Target, a GNAT family acetyltransferase from Cytobacillus: MEEIGQAIIYQETYIVIKDKVTVAAFTLLSKQSEWDKHIWGSDISSRSLYIHRLAIIPTYMKKGIGRSILTWIQDNEIDKEYLKLDCVSDNIKLNNFYKYNDFELVGVTDGHSKYQKSIKKN

Starting binder, a nanobody (VHH): QVQLVESGGGLVQAGGSLRLSCAASGRTFSNDLMGWFRQAPGKERDIVAAISWSSTSTYYADSVKGRFTISRDNAKNTVYLQMNSLKPEDTAVYYCNAIATFNQIYIVRGSWGQGTQVTVSS

Here is the predicted structure of the unmutated complex.
Amino acid sequence: MEEIGQAIIYQETYIVIKDKVTVAAFTLLSKQSEWDKHIWGSDISSRSLYIHRLAIIPTYMKKGIGRSILTWIQDNEIDKEYLKLDCVSDNIKLNNFYKYNDFELVGVTDGHSKYQKSIKKN
Amino acid sequence: QVQLVESGGGLVQAGGSLRLSCAASGRTFSNDLMGWFRQAPGKERDIVAAISWSSTSTYYADSVKGRFTISRDNAKNTVYLQMNSLKPEDTAVYYCNAIATFNQIYIVRGSWGQGTQVTVSS
């Protein structure tokens, strides 16, 4: 079903709360931004969900919040086949974080490492 | 996608009562919480109360305990906030939003409805 006014829902920013404190935020795009098109090339099939601006406050970095967010995204996505994101190539901690969470490095464009993960479907 | 519409606000004298409604359309939220939040001018948006769609579990902010009651009608896909013994400090725009729970974190969409104004005169 194509509905008019769905432009608002193709981009959604979320906040994450633990211990009554906002500890993270992230943005999901169901359609490519201009940045995504630059980094990945056009996604004619529209089969990918793009994760942007995933940030966790430092005191919560090693408490499994990032993994929980990524798992929640995968568990709640029903139509997309891939999760995609990019990060600065020389940010060792971020690159290791995505590799540890089973993302595949698929290339580097414009100084950014590109990561994807297949969304498992039953 | 879910669409949430708040209603039931108005002007009331201190000591009075109001009942707010949050009508949800689209997906059911059987595994999520629904929350009422409020935002006074110049203040941050605060949680007021929350209820599980599937159980009797409820949460209340300390400032409203004993005065406000959250309830739901799953057949109408609607959540209510009964506000009794209203005080001028309860003056705010009230919003409802879904609260996902996952691995001891809460995830809240950053997209909010128009809200419903509650004004409590002294």
């Amino acid at each position: 079903m194509e509905e008019i006014g769905q432009a608002i829902i193709y981009q959604e920013t979320y906040i994450v709360i633990k211990d009554k404190v906002t500890v993270a935020a992230f943005t999901l795009l169901s359609k490519q931004s201009e940045w995504d098109k630059h980094i990945w090339g056009s996604d004619i099939s529209s089969r990918s969900l793009y994760i942007h601006r995933l940030a966790i406050i430092p005191t919560y970095m090693k408490k499994g919040i990032g993994r929980s967010i990524l798992t929640w995204i995968q568990d709640n996505e029903i139509d997309k086949e891939y999760l995609k994101l990019d990060c600065v190539s020389d940010n060792i901690k971020l690159n290791n974080f995505y590799k540890y969470n089973d993302f595949e490095l698929v290339g580097v464009t414009d100084g950014h490492s590109k990561y994807q993960k297949s969304i498992k479907k039953n | 996608q879910v669409q949430l519409v708040e209603s039931g606000g108005g002007l009331v004298q201190a000591g009075g009562s109001l009942r707010l409604s949050c009508a949800a359309s689209g997906r059911t939220f059987s595994n999520d919480l629904m929350g009422w939040f409020r935002q006074a001018p110049g203040k941050e948006r605060d949680i007021v109360a929350a209820i599980s769609w599937s159980s009797t579990s409820t949460y209340y902010a300390d400032s409203v305990k004993g005065r406000f009651t959250i309830s739901r009608d799953n057949a109408k896909n609607t959540v209510y906030l009964q506000m009794n013994s209203l005080k001028p400090e309860d003056t705010a725009v009230y919003y409802c939003n879904a609260i996902a729970t996952f691995n001891q974190i809460y995830i809240v969409r950053g997209s909010w409805g128009q809200g419903t104004q509650v004004t409590v005169s002294s």

The nanobody's CDR3 pairs backbone to backbone with a target strand at T13, I15 and I17. Its side chains rest on that strand, on target F26, and on a helix bearing S68, T71 and W72. Numbering is sequential along each chain, not by an antibody scheme.

All structures and outcomes here are model predictions, untested by experiment. Each mutant is built on and compared with the reference, the best design so far.

## Mutant 1

The binder takes N103G+R109L+G110L. N103 hydrogen-bonds to target S68, R109 forms a salt bridge with target E12, and G110's backbone bonds to E12 and T13.

Computed binding goes down. Both leucines pack against the target strand, but the bonds to S68 and E12 disappear. The packing probably fails to repay those combined polar losses.

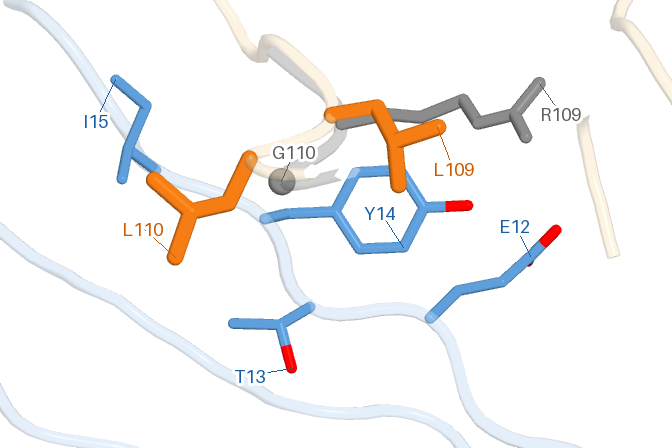
R109L+G110L beside target E12, T13, Y14 and I15, with old side chains gray, new ones orange and target residues blue. Here and below, any dashes link polar atoms that lie close in one sampled model; some don't hold up in repeat predictions, and the text doesn't count them.

## Mutant 2

In I107T+R109S+S111R, the outgoing isoleucine sits against target Y14, F26 and W72, while binder R109 and S111 both hold target E12.

Computed binding drops sharply, and the model cannot place the binder with confidence. Threonine may be too small and polar for the aromatic patch, though the other mutations could contribute.

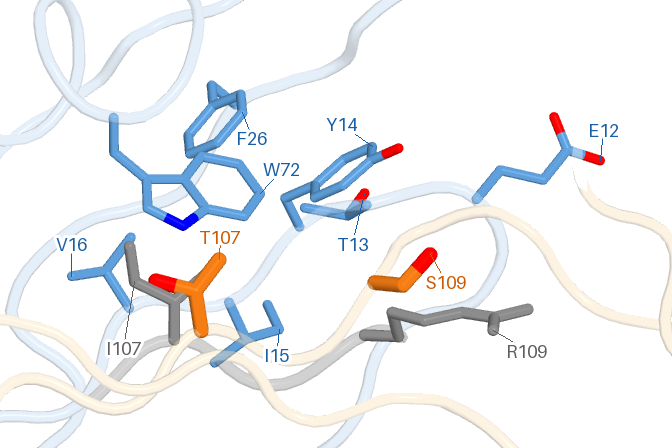
I107T+R109S near target E12, Y14, F26 and W72.

## Mutant 3

I107S+G110N replaces the same isoleucine and the glycine bonded to target E12 and T13.

Again computed binding falls steeply, leaving no reliable pose. Both collapses involve a small polar residue at binder 107, suggesting that this position needs hydrophobic bulk.

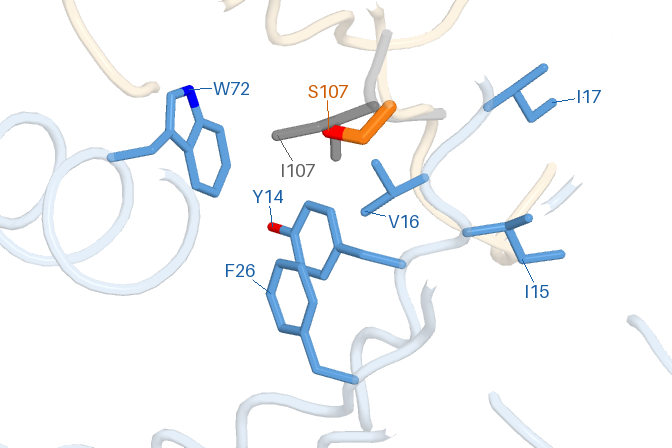
I107S near target Y14, F26 and W72.

## Mutant 4

I107F+V108M changes the residue on the aromatic patch and its neighbor, whose backbone pairs with target I15.

Computed binding holds level, so the reference stays. F107 keeps target F26 and W72, trading Y14 for V16 and I69, and M108 preserves the pairing. The patch apparently accepts a larger hydrophobic group.

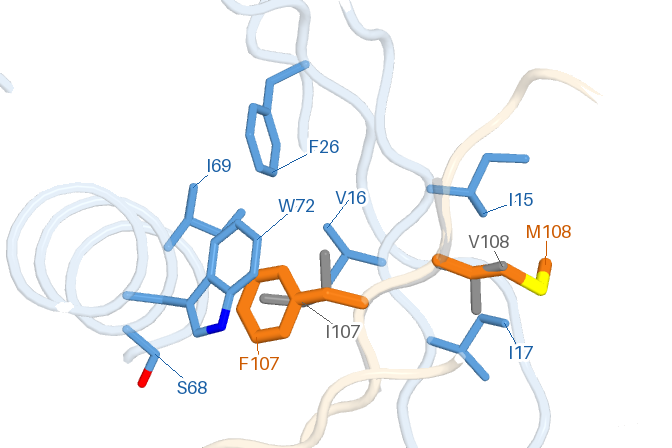
I107F+V108M with target I15, V16, F26, I69 and W72.

## Mutant 5

Next is R27Y+I105L+G110F. In CDR1, R27 only grazes target I78. Binder I105 lies on target V16 and K18, and G110 bonds to E12 and T13.

There is little change in computed binding. Y27 finds no lasting partner, while L105 keeps the old contacts and adds target I65. F110 loses the E12 bond but stays paired with T13 and packs against it, so gains and losses may cancel.

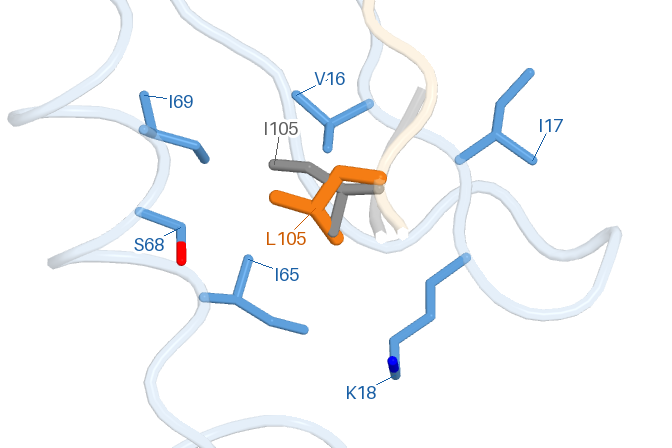
I105L among target V16, K18 and I65.

## Mutant 6

F102M+I105D alters two hydrophobic contacts: binder F102 on target S68, T71 and W72, and I105 on V16 and K18.

Computed binding goes down. M102 exchanges target T71 for I69. D105 forms a salt bridge with K18 but leaves V16, and binder I107 slips off F26. A charge beside this hydrophobic surface may cost more than the bridge returns.

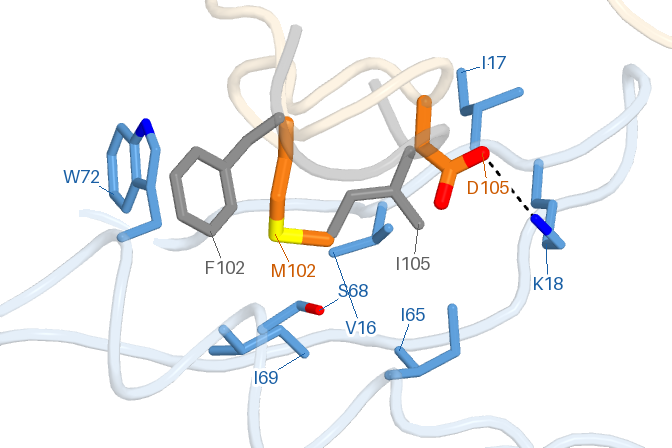
F102M+I105D near target V16, K18, S68, I69 and W72.

## Mutant 7

F102I+I105N+R109I revisits those two positions and removes the arginine that lies on target Y14 and bridges to E12.

Computed binding stays about even, but in a different pose. I102 meets target S68, I69 and W72, N105 hydrogen-bonds to K18, and I109 now pairs with I15 and touches I17. Given the rearrangement, this says little about what the original pose tolerates.

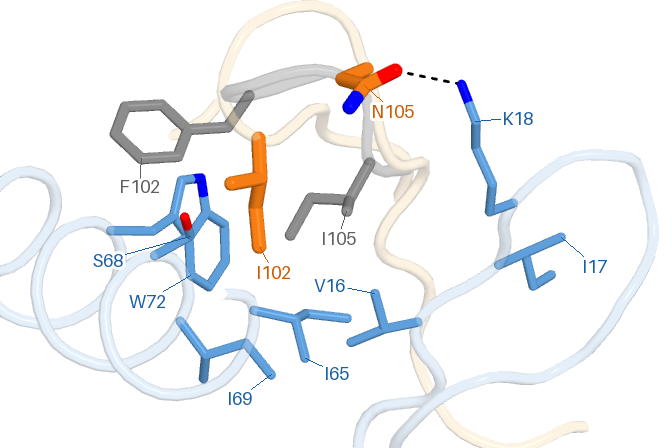
F102I+I105N near target K18, S68, I69 and W72.

## Mutant 8

With I107Y+S111N, the binder changes its contact with target Y14, F26 and W72, along with a serine hydrogen-bonded to E12.

The result is lower computed binding. Y107 touches the same residues as phenylalanine did, but binder F102 and N103 lose target S68, and I105 loses V16. N111 gives up E12. The added hydroxyl may unsettle the loop, though its effect is not separated from the serine's loss.

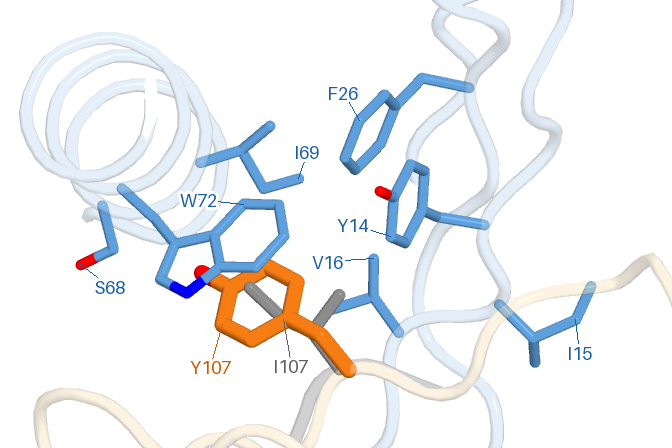
I107Y among target V16, F26, I69 and W72.

## Mutant 9

F102K+G110N+S111G swaps the phenylalanine on the target helix and both residues whose backbones bond to target E12.

Computed binding is essentially unchanged. K102 retains the helix contacts, presumably through its aliphatic stem, and adds a salt bridge to target D75. N110 hydrogen-bonds to target Q11 and Y14, perhaps offsetting the lost E12 bonds. Its tolerance here points to I107S as the likelier cause of mutant 3's collapse.

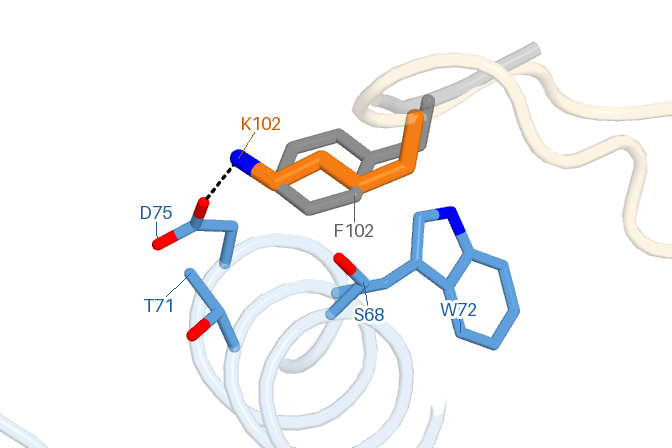
F102K with target S68, T71, W72 and D75.

## Mutant 10

T28G+D32Y+Y106L changes two CDR1 residues without stable target contacts, plus a CDR3 tyrosine whose backbone pairs with target I17.

Computed binding goes up, and all three mutations enter the reference. Y32 packs against Q6 and I9 in the target's N-terminal loop and hydrogen-bonds to the A7 backbone. Binder F29 and N31 also engage that loop. L106 keeps the pairing and G28 remains free, so the added CDR1 surface is the likeliest explanation.

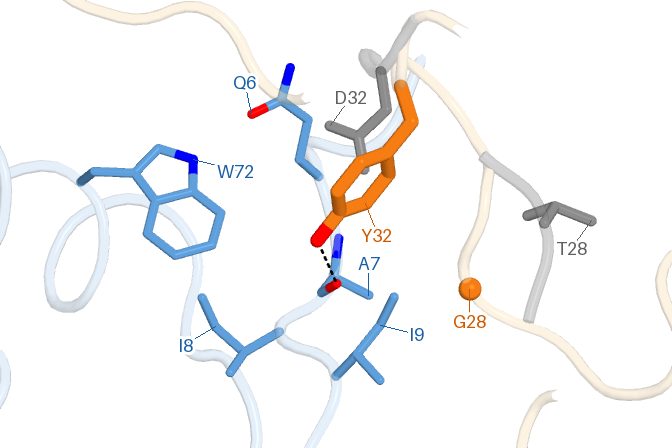
D32Y+T28G near target Q6, A7 and I9, with the old binder laid onto the new pose.

## Mutant 11

N31H+A100R comes next. Binder N31 packs against and hydrogen-bonds to target I4 and Q6, while A100 sits against W72.

Computed binding declines. R100 keeps target W72 and bonds to N76, but H31 has no lasting contact, and binder F29 and Y32 lose part of CDR1's hold on the loop. That loosening probably outweighs the new bond.

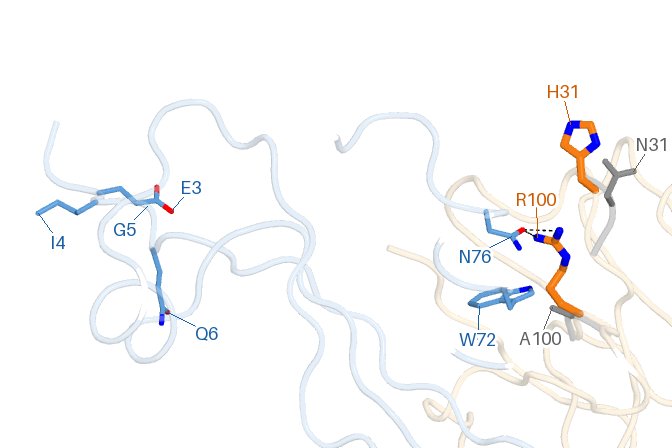
N31H+A100R near target I4, Q6, W72 and N76.

## Mutant 12

G28Y+A100L+F102I alters a free CDR1 glycine and two CDR3 residues that rest on target W72.

This time computed binding goes far down. Y28 merely brushes target I9. L100 reaches Y14 as well as W72, but I102 loses the helix and binder N103 loses S68. Since isoleucine could reach the helix in mutant 7, the extra bulk at 100 may be displacing the loop.

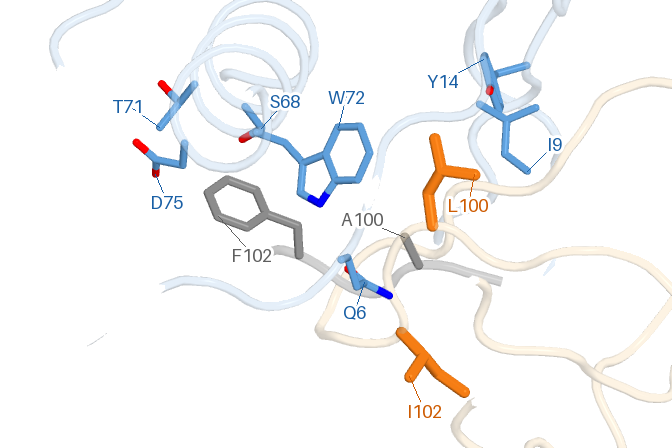
A100L+F102I near target Y14, S68, T71 and W72.

## Mutant 13

Y32F+T101M removes the hydroxyl from the tyrosine on target Q6, A7 and I9, and replaces a threonine that skims Q6.

Computed binding rises, and this pair is carried forward. F32 packs on all three loop residues without the hydrogen bond, while M101 has no settled contact. Binder W53 reaches target E3, I99 bonds to Q6, and L106 packs on I17. This repacking may explain the gain, despite the loss of R109's salt bridge and contacts from binder F29 and N31.

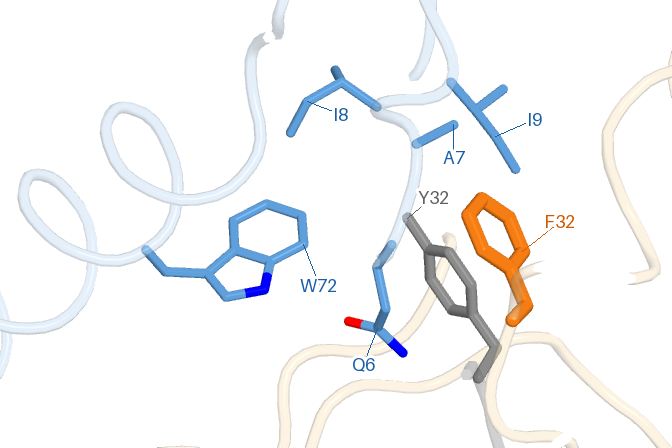
Y32F against target Q6, A7 and I9.

## Mutant 14

In F29H+F32S+G110S, binder F29 starts out barely reaching target I9, F32 covers Q6, A7 and I9, and G110 bonds to E12 and T13.

Down goes computed binding, and the pose shifts. H29 and S32 make no stable contacts, and binder W53 and I99 release the loop. S110 adds a bond to target T13 but loses E12, although R109's salt bridge returns. Removing the ring at 32 is a plausible main cause.

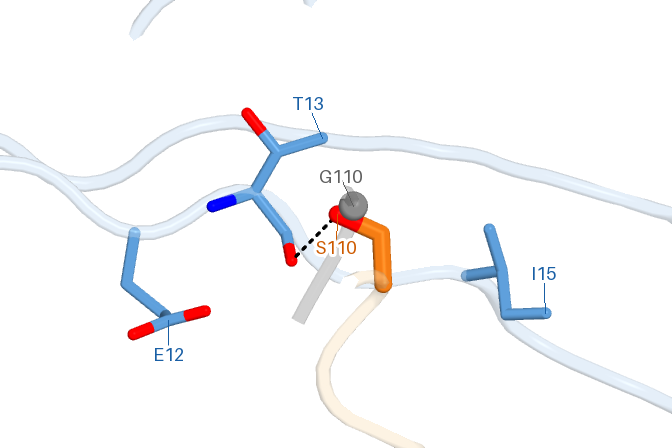
G110S beside target E12, T13 and I15.

## Mutant 15

S54N+G110R changes a noncontacting CDR2 serine and the glycine bonded to target E12 and T13.

Computed binding goes down. N54 hydrogen-bonds to target E3, R110 packs on T13 and I15, and R109's salt bridge reappears. However, binder residues 110 and 111 both lose their bonds to E12, which these gains apparently cannot offset.

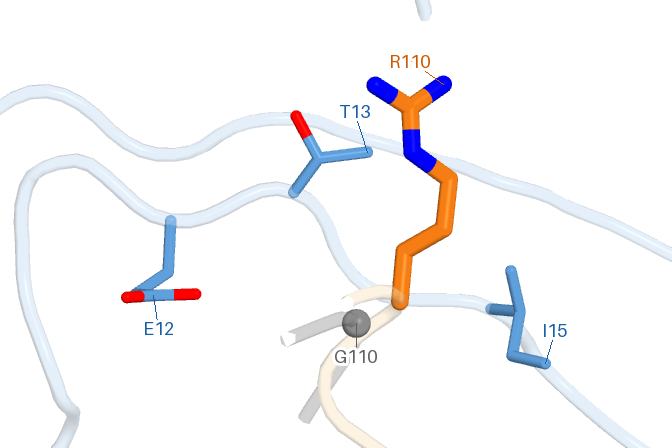
G110R beside target E12, T13 and I15.

## Mutant 16

L33G+Q104G removes two binder side chains that only graze the target, at Q6 and K18 respectively.

Computed binding goes up, making this the reference. Both glycines remain marginal contacts, but binder I99 and M101 now pack on target I4, and M101 pairs with its backbone. Binder W53 lets go of E3. Extra room or flexibility probably lets the target loop settle closer, though neither glycine is tested alone.

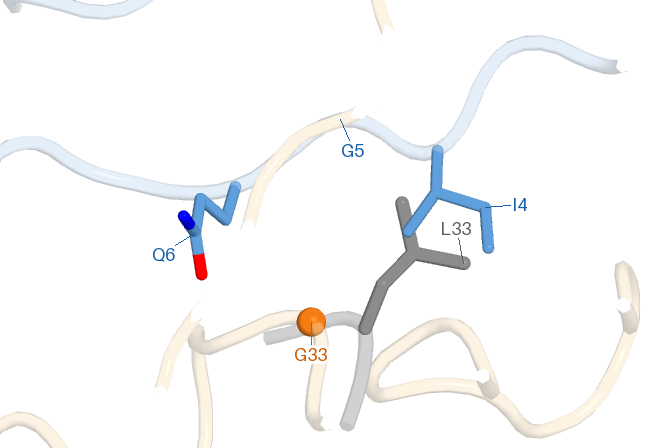
L33G near target I4, G5 and Q6.

## What the target wants

The best design is mutant 16, carrying T28G+D32F+L33G+T101M+Q104G+Y106L. Its computed binding is far above the start's, with a confidently predicted interface.

Final sequence: QVQLVESGGGLVQAGGSLRLSCAASGRGFSNFGMGWFRQAPGKERDIVAAISWSSTSTYYADSVKGRFTISRDNAKNTVYLQMNSLKPEDTAVYYCNAIAMFNGILIVRGSWGQGTQVTVSS

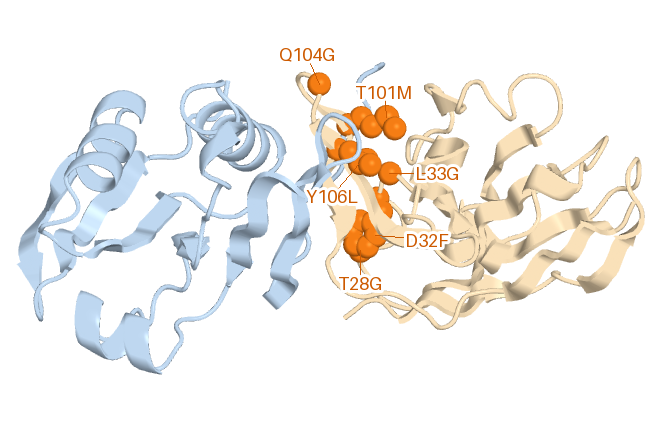
The final complex, with the target pale blue, the binder pale orange and side chains that differ from the start as orange spheres.

The predictions favor a CDR3 whose backbone at 106, 108 and 110 pairs with target I17, I15 and T13. Binder 107 needs a hydrophobic side chain, isoleucine or phenylalanine, against target F26 and W72. Isoleucine or leucine suits 105 on target V16 and K18. Along the helix, they favor a small residue at 100, phenylalanine or possibly lysine at 102, and N103 bonded to target S68. No mutant replacing G110 improves computed binding, while the salt bridge from binder 109 appears dispensable.

The modelled gains coincide with a closer hold on the target's N-terminal loop: an aromatic ring at binder 32 against target I9, I99 and M101 against I4, and glycines at 33 and 104.

The predictions argue against small polar residues at binder 107 or 32, aspartate at 105, and bulk at 100, though each was tried only alongside other mutations.